# An antibody Fv interface with a DUF4325 domain protein

## The starting interface

The starting design is an antibody Fv modelled against a DUF4325 domain-containing protein from Hyphomicrobiales. Its heavy chain lies across the target's helices, while its light chain mainly meets the C-terminal tail. All structures and effects on binding described here come from computation, not experiment.

Target sequence: MVINLIDILPGAYTGEQGQVVYDMLSGHLKGGRNVTISFAGIDIATSAFVNAAFVPLLQIMALEEIKTNLKIVNSTKQINDMIKMRLTREAAREAA

Starting design: VH: QVQLVQSGAEVKKPGSSVKVSCKASGYSFGSYVMHWVRQAPGQGLEWMGIISAAFDAPYYNQRFKGRVTITADESTSTAYMELSSLRSEDTAVYYCARLITVKSNDDYWGQGTLVTVSS VL: DIVMTQTPLSLSVTPGQPASISCRSSQSLLNSKGNNLLHWYLQKPGQSPQLLIYKASNRASGVPDRFSGSGSGTDFTLKISRVEAEDVGVYYCMQNFDVPLTFGQGTKLEIK

Modelled complex:
């Protein structure tokens, strides 16, 4: 399954935008299916977006499962670094 | 059965660096972050940071940012902590640990590595 | 950083008597799922820390039932109903509500 974010969102800035992404991908990933997220046309993602879109996956999947089943393509270094940092930081916590 | 086995004790001079290793076995190394915690003699526990081997991504306690480098090698299931510009107050036992998470109520610690910094 | 404050810092207890250790956090450790993200560790002499109580009140595997934890939000208590010789060591509270993870100063328990 491939999701092109710019087809469904004006950007990657808000928690509400992130929640839309999480709702779309979580069912597929929980079932062990692969999902590809394309950031084509989106240069920056905020921590609010990433915390809502991707961080909640830690509640249902191990880090290695996320790495294996979720593919991020057409993303900038800022977006990649934000996603990796937020997932790593939040894996040390239970607050989410 | 989960085991975390650390490298042996080290004696270092001020200004040098030390790199401590932690080999994990008995679980999927990339599925959990690895924590590093230190304890100066007679003192409490201090969290230094973590590494996600799956994402090759560390997160550091701001106290140590700039002096600590935490890495992992997923192929050998080994985490590393390197502390640079050593001072006498860096004398401590350094632990690796896989701590309680949302996915597991289990907690595992390495045996500790004593690093002594003296002139 | 979340500051964890333990009292007392030292306890001397006659075997068979109860002991109580308090931990206060500078902010609430209660998460949105209703869990108190406060954990208790024992470090016996010469050993690595070991988990005793997780999420304020749950005993870790293999921990005797004389150990109990209570509290919520910012105030937590570890109790030992009858202290035994093997309980000697330093007790730490720890929070994983936020990074950096932080520990209390420790409470050293000794036998009289």
């Amino acid at each position: 399954m491939v999701i092109n974010l710019i087809d469904i969102l004006p950007g990657a800035y808000t928690g509400e935008q992130g929640q839309v992404v999480y709702d779309m991908l979580s069912g597929h990933l929980k079932g062990g299916r692969n999902v590809t997220i394309s950031f084509a046309g989106i240069d920056i993602a905020t921590s609010a977006f990433v915390n809502a879109a991707f961080v909640p996956l830690l509640q249902i999947m191990a880090l290695e499962e996320i790495k294996t089943n979720l593919k991020i393509v057409n993303s900038t270094k800022q977006i990649n670094d934000m996603i990796k940092m937020r997932l790593t930081r939040e894996a040390a916590r239970e607050a989410a | 059965q989960v085991q975390l086995v650390q490298s042996g004790a080290e004696v270092k001079k001020p200004g040098s660096s030390v790199k401590v290793s932690c080999k994990a076995s008995g679980y999927s190394f990339g599925s959990y972050v690895m924590h590093w915690v230190r304890q100066a003699p007679g003192q409490g526990l201090e969290w230094m940071g973590i590494i996600s081997a799956a994402f090759d991504a560390p997160y550091y306690n701001q106290r140590f940012k700039g002096r600590v480098t935490i890495t992992a090698d997923e192929s050998t299931s080994t985490a590393y902590m390197e502390l640079s510009s050593l001072r006498s107050e860096d004398t401590a036992v350094y632990y690796c640990a896989r701590l309680i998470t949302v996915k597991s109520n289990d907690d595992y610690w390495g045996q500790g590595t004593l690093v002594t910094v003296s002139s | 950083d979340i500051v964890m404050t333990q009292t007392p810092l030292s306890l001397s207890v006659t075997p068979g008597q109860p002991a109580s250790i308090s931990c206060r956090s500078s902010q609430s450790l209660l998460n949105s799922k209703g869990n108190n993200l406060l954990h208790w560790y024992l470090q016996k002499p010469g050993q690595s820390p070991q988990l005793l109580i997780y999420k304020a009140s749950n005993r870790a595997s293999g921990v005797p039932d004389r150990f109990s934890g209570s509290g919520s939000g910012t105030d937590f208590t570890l109790k030992i109903s009858r202290v035994e010789a093997e309980d000697v060591g330093v007790y730490y509270c720890m929070q994983n509500f936020d990074v950096p993870l932080t520990f209390g100063q420790g409470t050293k328990l000794e036998i009289k």

Antibody residues carry H: (heavy) or L: (light) and are numbered sequentially along each chain. Unprefixed residues belong to the target.

H:Phe55 rests against Leu63, Ile66, Lys67, Lys84 and Leu87, while H:Val33, H:His35 and H:Ile50 together cover Thr88, Ala91 and Ala92. The backbones of H:Gly30 and L:Asn96 hydrogen-bond to those of Glu64 and Glu94, respectively. Salt bridges join H:Glu74 to Lys67, L:Lys55 to Glu94, and L:Asp98 to Arg89 and Arg93.

## CDR-H2 beside Lys84 and Thr88

H:Ala57→Val replaces an alanine that touches Lys84 and hydrogen-bonds through its backbone to Thr88. Predicted affinity is essentially unchanged, and the starting design remains the current lead. Valine lies against both residues without the hydrogen bond, possibly an even trade.

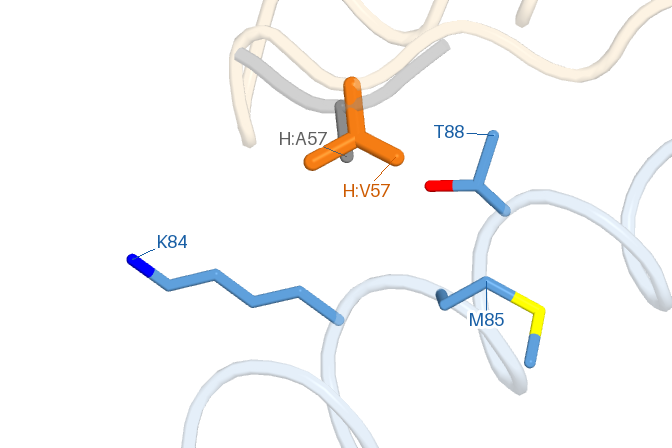
H:Ala57→Val near Lys84, Met85 and Thr88, with the old side chain gray, the new one orange and target residues blue. Each close-up shows one of several predicted models, with close polar atoms joined by dashes; the text goes by what most predictions agree on, which may be fewer bonds.

H:Ala57→Thr puts a polar, branched side chain in the same place. The modelled interface improves, and this variant becomes the current lead. Threonine touches Lys84 and Thr88 just as valine does, so the contacts do not explain the difference. Its hydroxyl may better suit these polar neighbours.

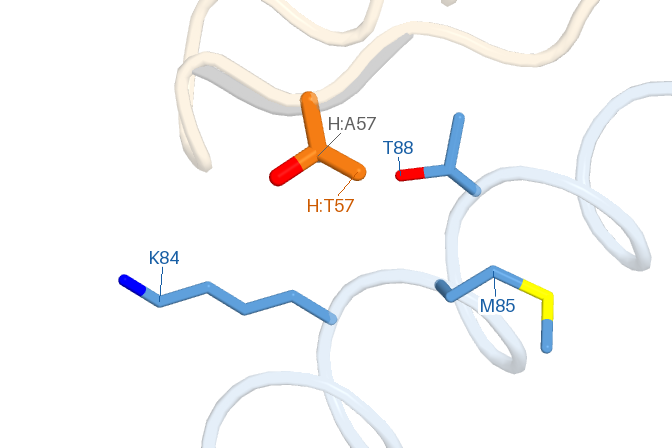
H:Ala57→Thr beside Lys84, Met85 and Thr88.

## Heavy-chain loops along Leu58 to Glu65

H:Lys103→Arg changes a CDR-H3 lysine that only grazes the stretch from Leu58 to Met61. The mutation is predicted to stabilize the complex and is carried forward. Arginine hydrogen-bonds to the Met61 backbone and settles against Met61 and Ala62. Since charge is conserved, closer contact with this target loop is the likely benefit.

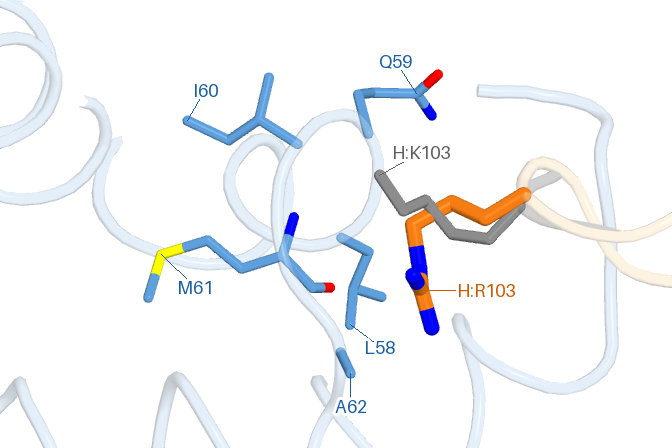
H:Lys103→Arg along the target segment from Leu58 to Ala62.

H:Thr101→Leu/H:Arg103→Gln replaces that arginine together with a threonine in marginal contact with Ala91 and Glu94. Predicted affinity falls, and the pair is dropped. Leucine finds no lasting partner, and glutamine merely brushes Gln59. H:Val102 and L:Asn96 lose hydrogen bonds to Glu94, although H:Ser31 gains a backbone bond with Leu63. Releasing Met61 may contribute, but the mutations' effects cannot be separated.

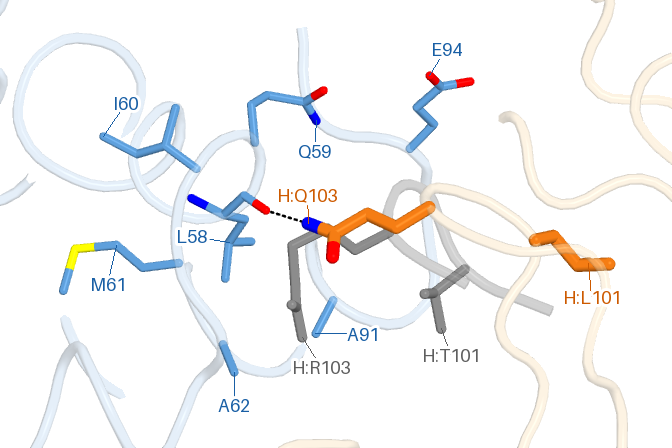
H:Thr101→Leu/H:Arg103→Gln with Leu58 to Ala62, Ala91 and Glu94.

H:Ser31→Met lengthens a CDR-H1 residue that skims Ala62, Leu63 and Glu64. The modelled interface deteriorates sharply, so serine stays. Methionine contacts Ala62, Glu64 and Glu65, and L:Ser32 gains a hydrogen bond to the Ala96 backbone. These additions do not account for the decline, though a nonpolar chain might hinder hydration of the glutamates.

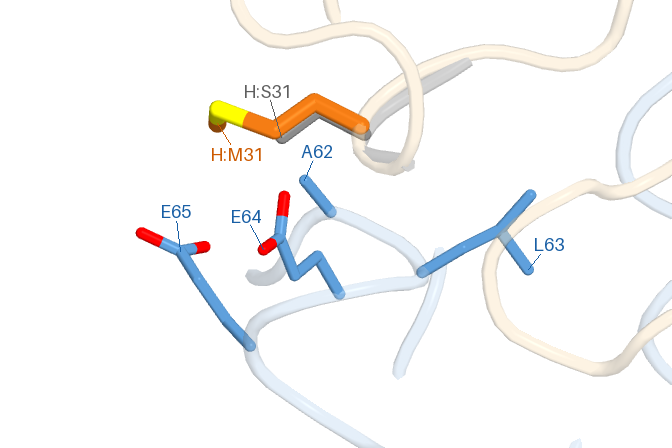
H:Ser31→Met beside Ala62, Leu63, Glu64 and Glu65.

## CDR-L1 at the tail and CDR-H2 on the helices

H:Pro58→Ala/L:Leu37→Pro alters a CDR-H2 proline that scarcely reaches Thr88 and a CDR-L1 leucine lying against Glu94. Predicted affinity rises, and both mutations enter the current lead. Alanine grazes Met85, and the new proline keeps the Glu94 contact. Elsewhere, H:Val33 reaches Ala92, H:Thr57 reaches Met85, and L:Ser32 forms a backbone hydrogen bond with Ala95. Arg89 loses its polar links to H:Tyr59 and L:Asp98, and H:Val102 its backbone bond to Glu94. Because proline restricts backbone geometry, either mutation could help by reseating a loop.

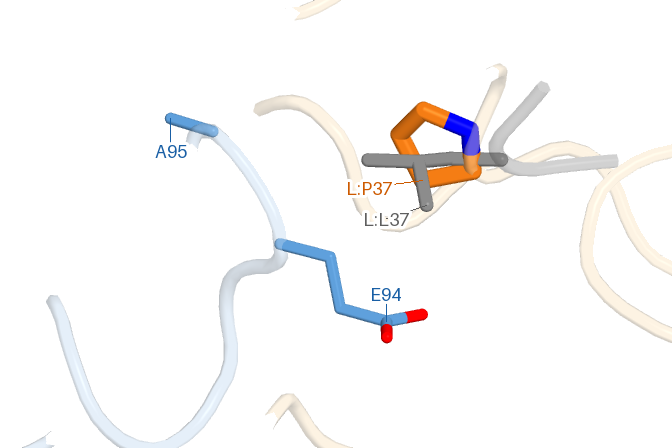
L:Leu37→Pro next to Glu94 and Ala95.

H:Ala54→Leu enlarges a CDR-H2 residue resting on Leu63. By the model, this variant is far less likely to bind, and it is set aside. Leucine adds contact with Glu64 and Lys67, including a backbone hydrogen bond to Lys67. H:Ser31 bonds to Glu64, and the Arg89 links return. However, H:Gly30 loses its backbone bond with Glu64, H:Phe55 leaves Ile66, and H:Val33 leaves Ala92. The extra bulk probably displaces well-seated neighbours.

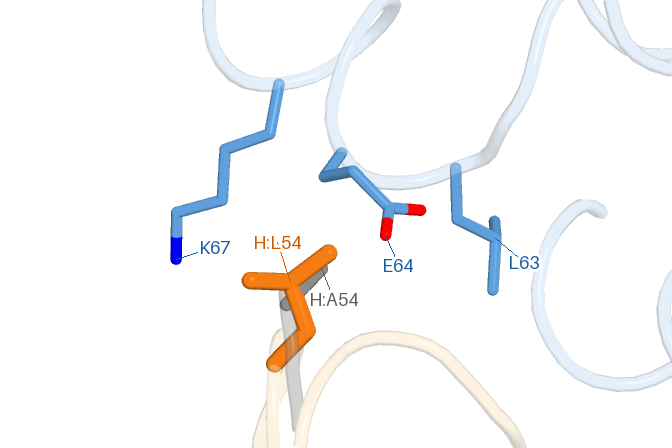
H:Ala54→Leu with Leu63, Glu64 and Lys67.

## CDR-H3 and CDR-L3 at the target's loops

H:Arg103→His exchanges an arginine that, in the current lead, hydrogen-bonds to the Ile60 backbone and covers Met61 and Ala62. Predicted affinity holds about level, and arginine is retained. Histidine preserves the packing and bonds to the backbones of Leu58 and Met61, apparently an adequate substitute.

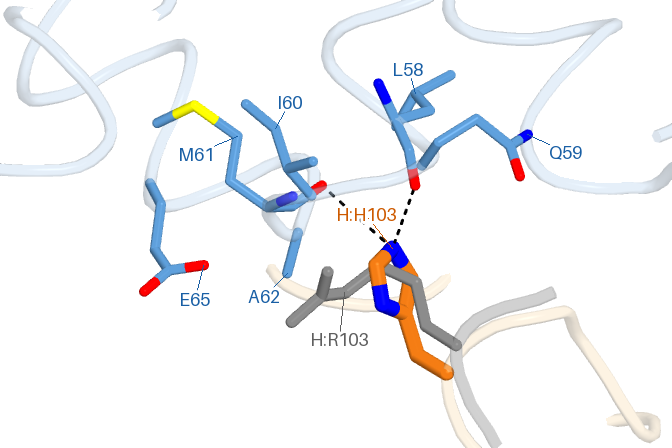
H:Arg103→His near Leu58 to Ala62 and Glu65.

H:Arg103→Leu removes both charge and side-chain hydrogen bonding from that site. The modelled interface is comparable, leaving the current lead in place. Leucine lies along Gln59, Ile60 and Met61. H:Val102 reaches Gln59 and H:Ser31 bonds to the Leu63 backbone, while H:Val33 loses Ala92. Arginine, histidine and leucine all sit firmly against Met61, unlike lysine and glutamine, suggesting that packing matters more here than charge.

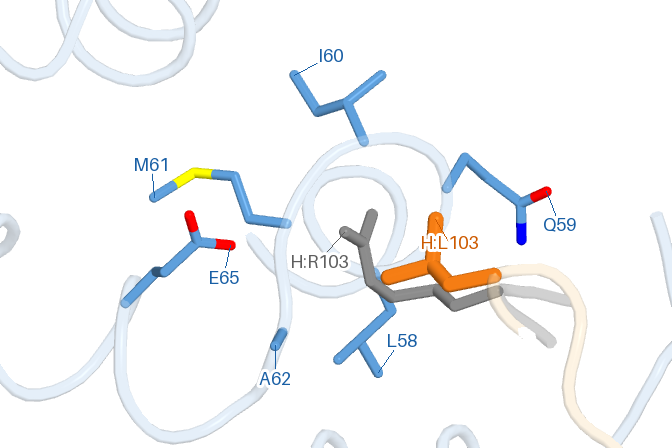
H:Arg103→Leu near Leu58 to Ala62 and Glu65.

H:Val102→Leu extends the adjacent residue, which leans on Glu94. It is predicted neither to stabilize nor to destabilize the complex appreciably, and is not kept. A backbone hydrogen bond to Glu94 replaces the packing, and H:Arg103 bonds to the Leu58 backbone, plausibly balancing the loss.

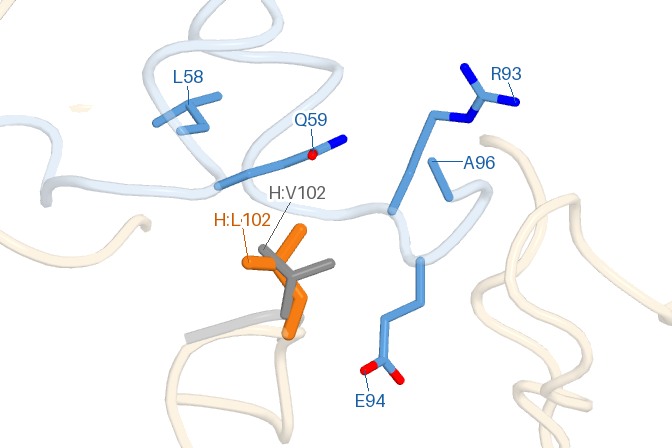
H:Val102→Leu among Leu58, Gln59, Arg93, Glu94 and Ala96.

L:Asp98→Glu lengthens the CDR-L3 acid that forms a salt bridge with Arg93. Predicted affinity hardly moves, and aspartate stays. Glutamate has only faint contact with Arg93, L:Ser32 loses its bond with Ala95, and L:Val99 gains contact with Arg89. This salt bridge therefore seems dispensable.

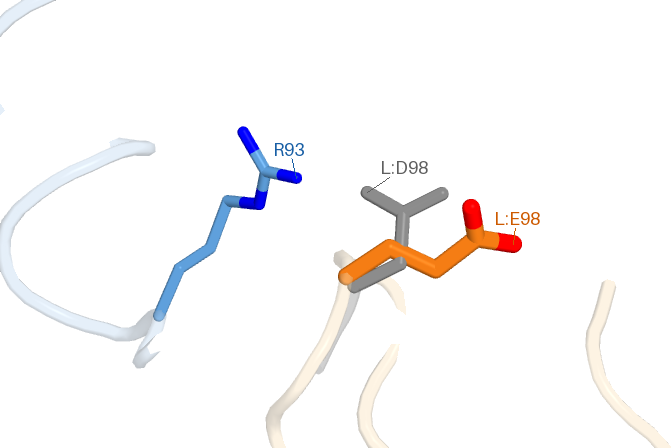
L:Asp98→Glu beside Arg93.

## Around Ala92 and Glu94

H:His35→Val/L:Pro37→His changes the residues resting on Ala92 and Glu94, respectively. The pair is predicted to destabilize the complex severely and is discarded. Valine has no persistent target contact, while the new histidine touches Glu94 and Ala95 and bonds to the Glu94 backbone. L:Asn31 loses its own bond to that backbone and its Ala95 contact, and H:Val102 loses Glu94. A gap over Ala92, crowding at the tail, or both could be responsible.

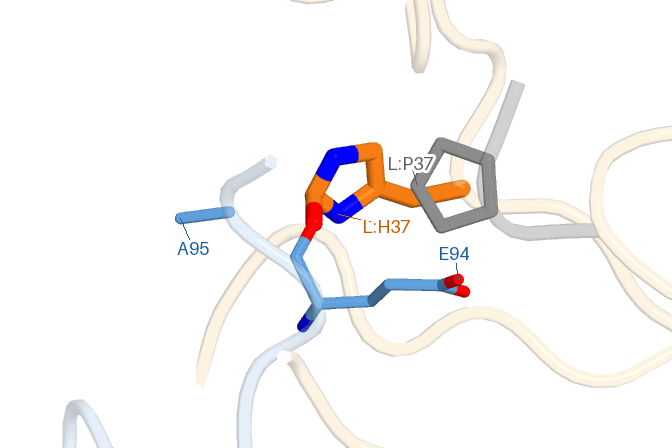
L:Pro37→His with Glu94 and Ala95.

H:Ile100→Val/H:Val102→Ile shortens a CDR-H3 residue that grazes Glu94 and enlarges one lying against it. By the model, binding is about equally likely, and neither mutation is adopted. H:Val100 remains peripheral, while H:Ile102 keeps Glu94 and adds Leu58 and Gln59. Together with the leucine variant, this suggests that H:102 tolerates several aliphatic shapes.

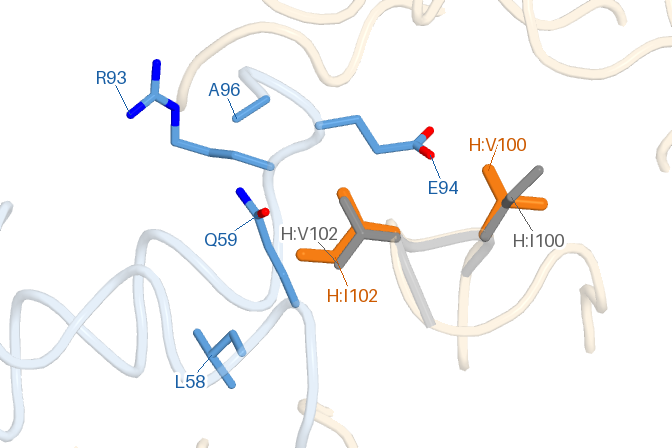
H:Ile100→Val/H:Val102→Ile with Leu58, Gln59, Arg93, Glu94 and Ala96.

## CDR-H2 across the helical face

H:Ala54→Gln replaces the alanine on Leu63 with a longer, polar residue. The modelled interface deteriorates, and alanine is retained. Glutamine contacts Glu64 and Lys67, its backbone bonding to the latter, and H:Ser28 and H:Ser31 gain hydrogen bonds to Glu64. Yet H:Gly30, H:Val33 and H:Phe55 lose the same contacts as with leucine, pointing to size as the shared problem.

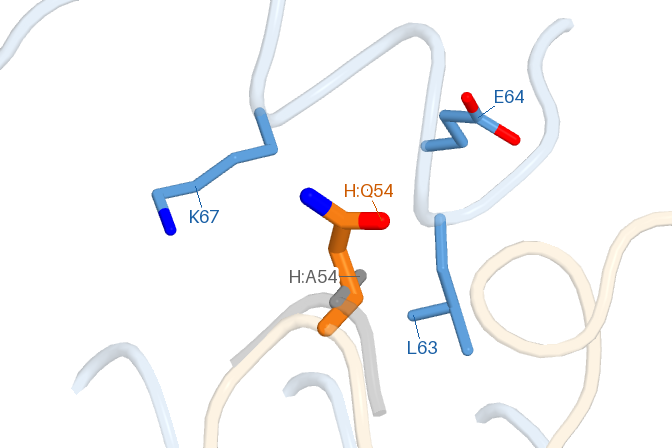
H:Ala54→Gln beside Leu63, Glu64 and Lys67.

H:Ile50→Gln puts an amide where isoleucine covers Thr88 and Ala92. Predicted affinity falls, and the current lead stands. Glutamine trades that packing for a hydrogen bond to the Thr88 backbone, and H:Val33 loses Ala91 and Ala92. H:Tyr59 regains its bond to Arg89, and H:Val102 and H:Arg103 reach Gln59, but these gains apparently cannot replace nonpolar contact with the helix.

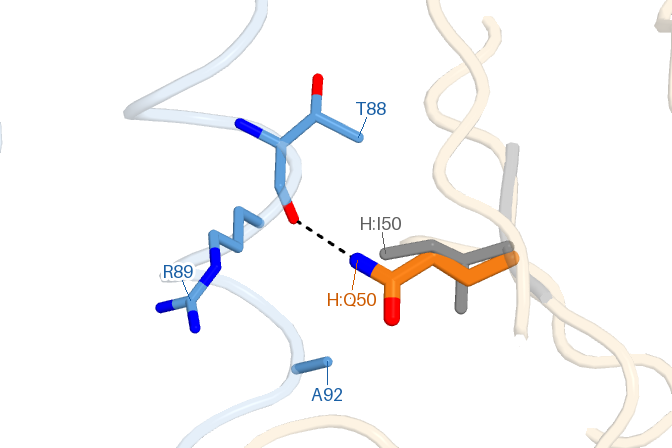
H:Ile50→Gln with Thr88, Arg89 and Ala92.

H:Ser52→Arg/H:Val102→Glu introduces charges at a serine touching Thr88 and the valine against Glu94. Predicted affinity falls steeply, and the pair is not retained. The Fv adopts a different pose, in which arginine forms a salt bridge with Glu64 and touches Ala95, while glutamate has no stable partner. Bulk near Thr88 or repulsion from Glu94 could drive the shift, but neither mutation is tested alone.

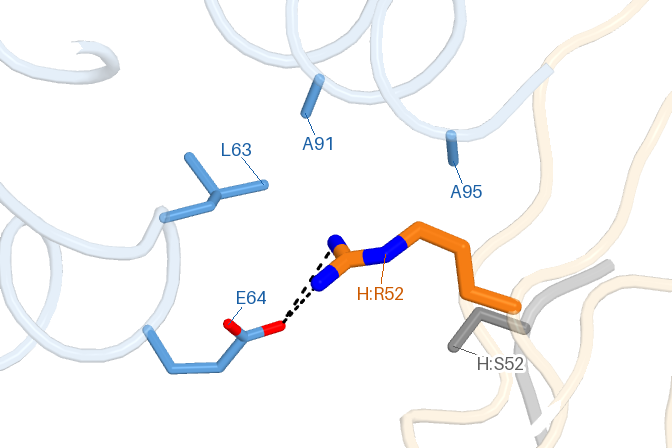
H:Ser52→Arg with Leu63, Glu64, Ala91 and Ala95, the previous binder superimposed on the new pose.

## The interface as a whole

The best design carries H:Ala57→Thr/H:Pro58→Ala/H:Lys103→Arg/L:Leu37→Pro. Its interface is confidently predicted, and by the model it is far more likely to bind than the starting design.

Final design: VH: QVQLVQSGAEVKKPGSSVKVSCKASGYSFGSYVMHWVRQAPGQGLEWMGIISAAFDTAYYNQRFKGRVTITADESTSTAYMELSSLRSEDTAVYYCARLITVRSNDDYWGQGTLVTVSS VL: DIVMTQTPLSLSVTPGQPASISCRSSQSLLNSKGNNPLHWYLQKPGQSPQLLIYKASNRASGVPDRFSGSGSGTDFTLKISRVEAEDVGVYYCMQNFDVPLTFGQGTKLEIK

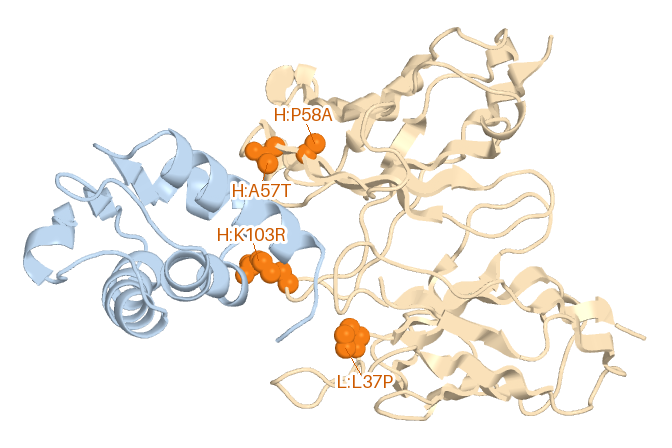
The final complex, with the target pale blue, the binder pale orange and side chains that differ from the start as orange spheres.

On the target's helices, the predictions favor close, largely nonpolar packing: aromatic H:Phe55 among Leu63, Ile66 and Leu87, and H:Val33, H:His35 and H:Ile50 over Thr88, Ala91 and Ala92. They prefer a small residue at H:54, threonine at H:57, and a side chain at H:103 that lies against Met61, whether arginine, histidine or leucine. At the tail, they favor an aliphatic H:102 beside Glu94, which the light chain holds through L:Asn31, L:His39, L:Lys55 and L:Asn96. H:Ala58 and L:Pro37 are supported only as a pair.

The predictions disfavor bulk at H:54, methionine at H:31 and glutamine at H:50, as well as the combinations H:Val35/L:His37 and H:Arg52/H:Glu102. Across the site, they favor side chains that fit without dislodging their neighbours over those that simply touch more of the target.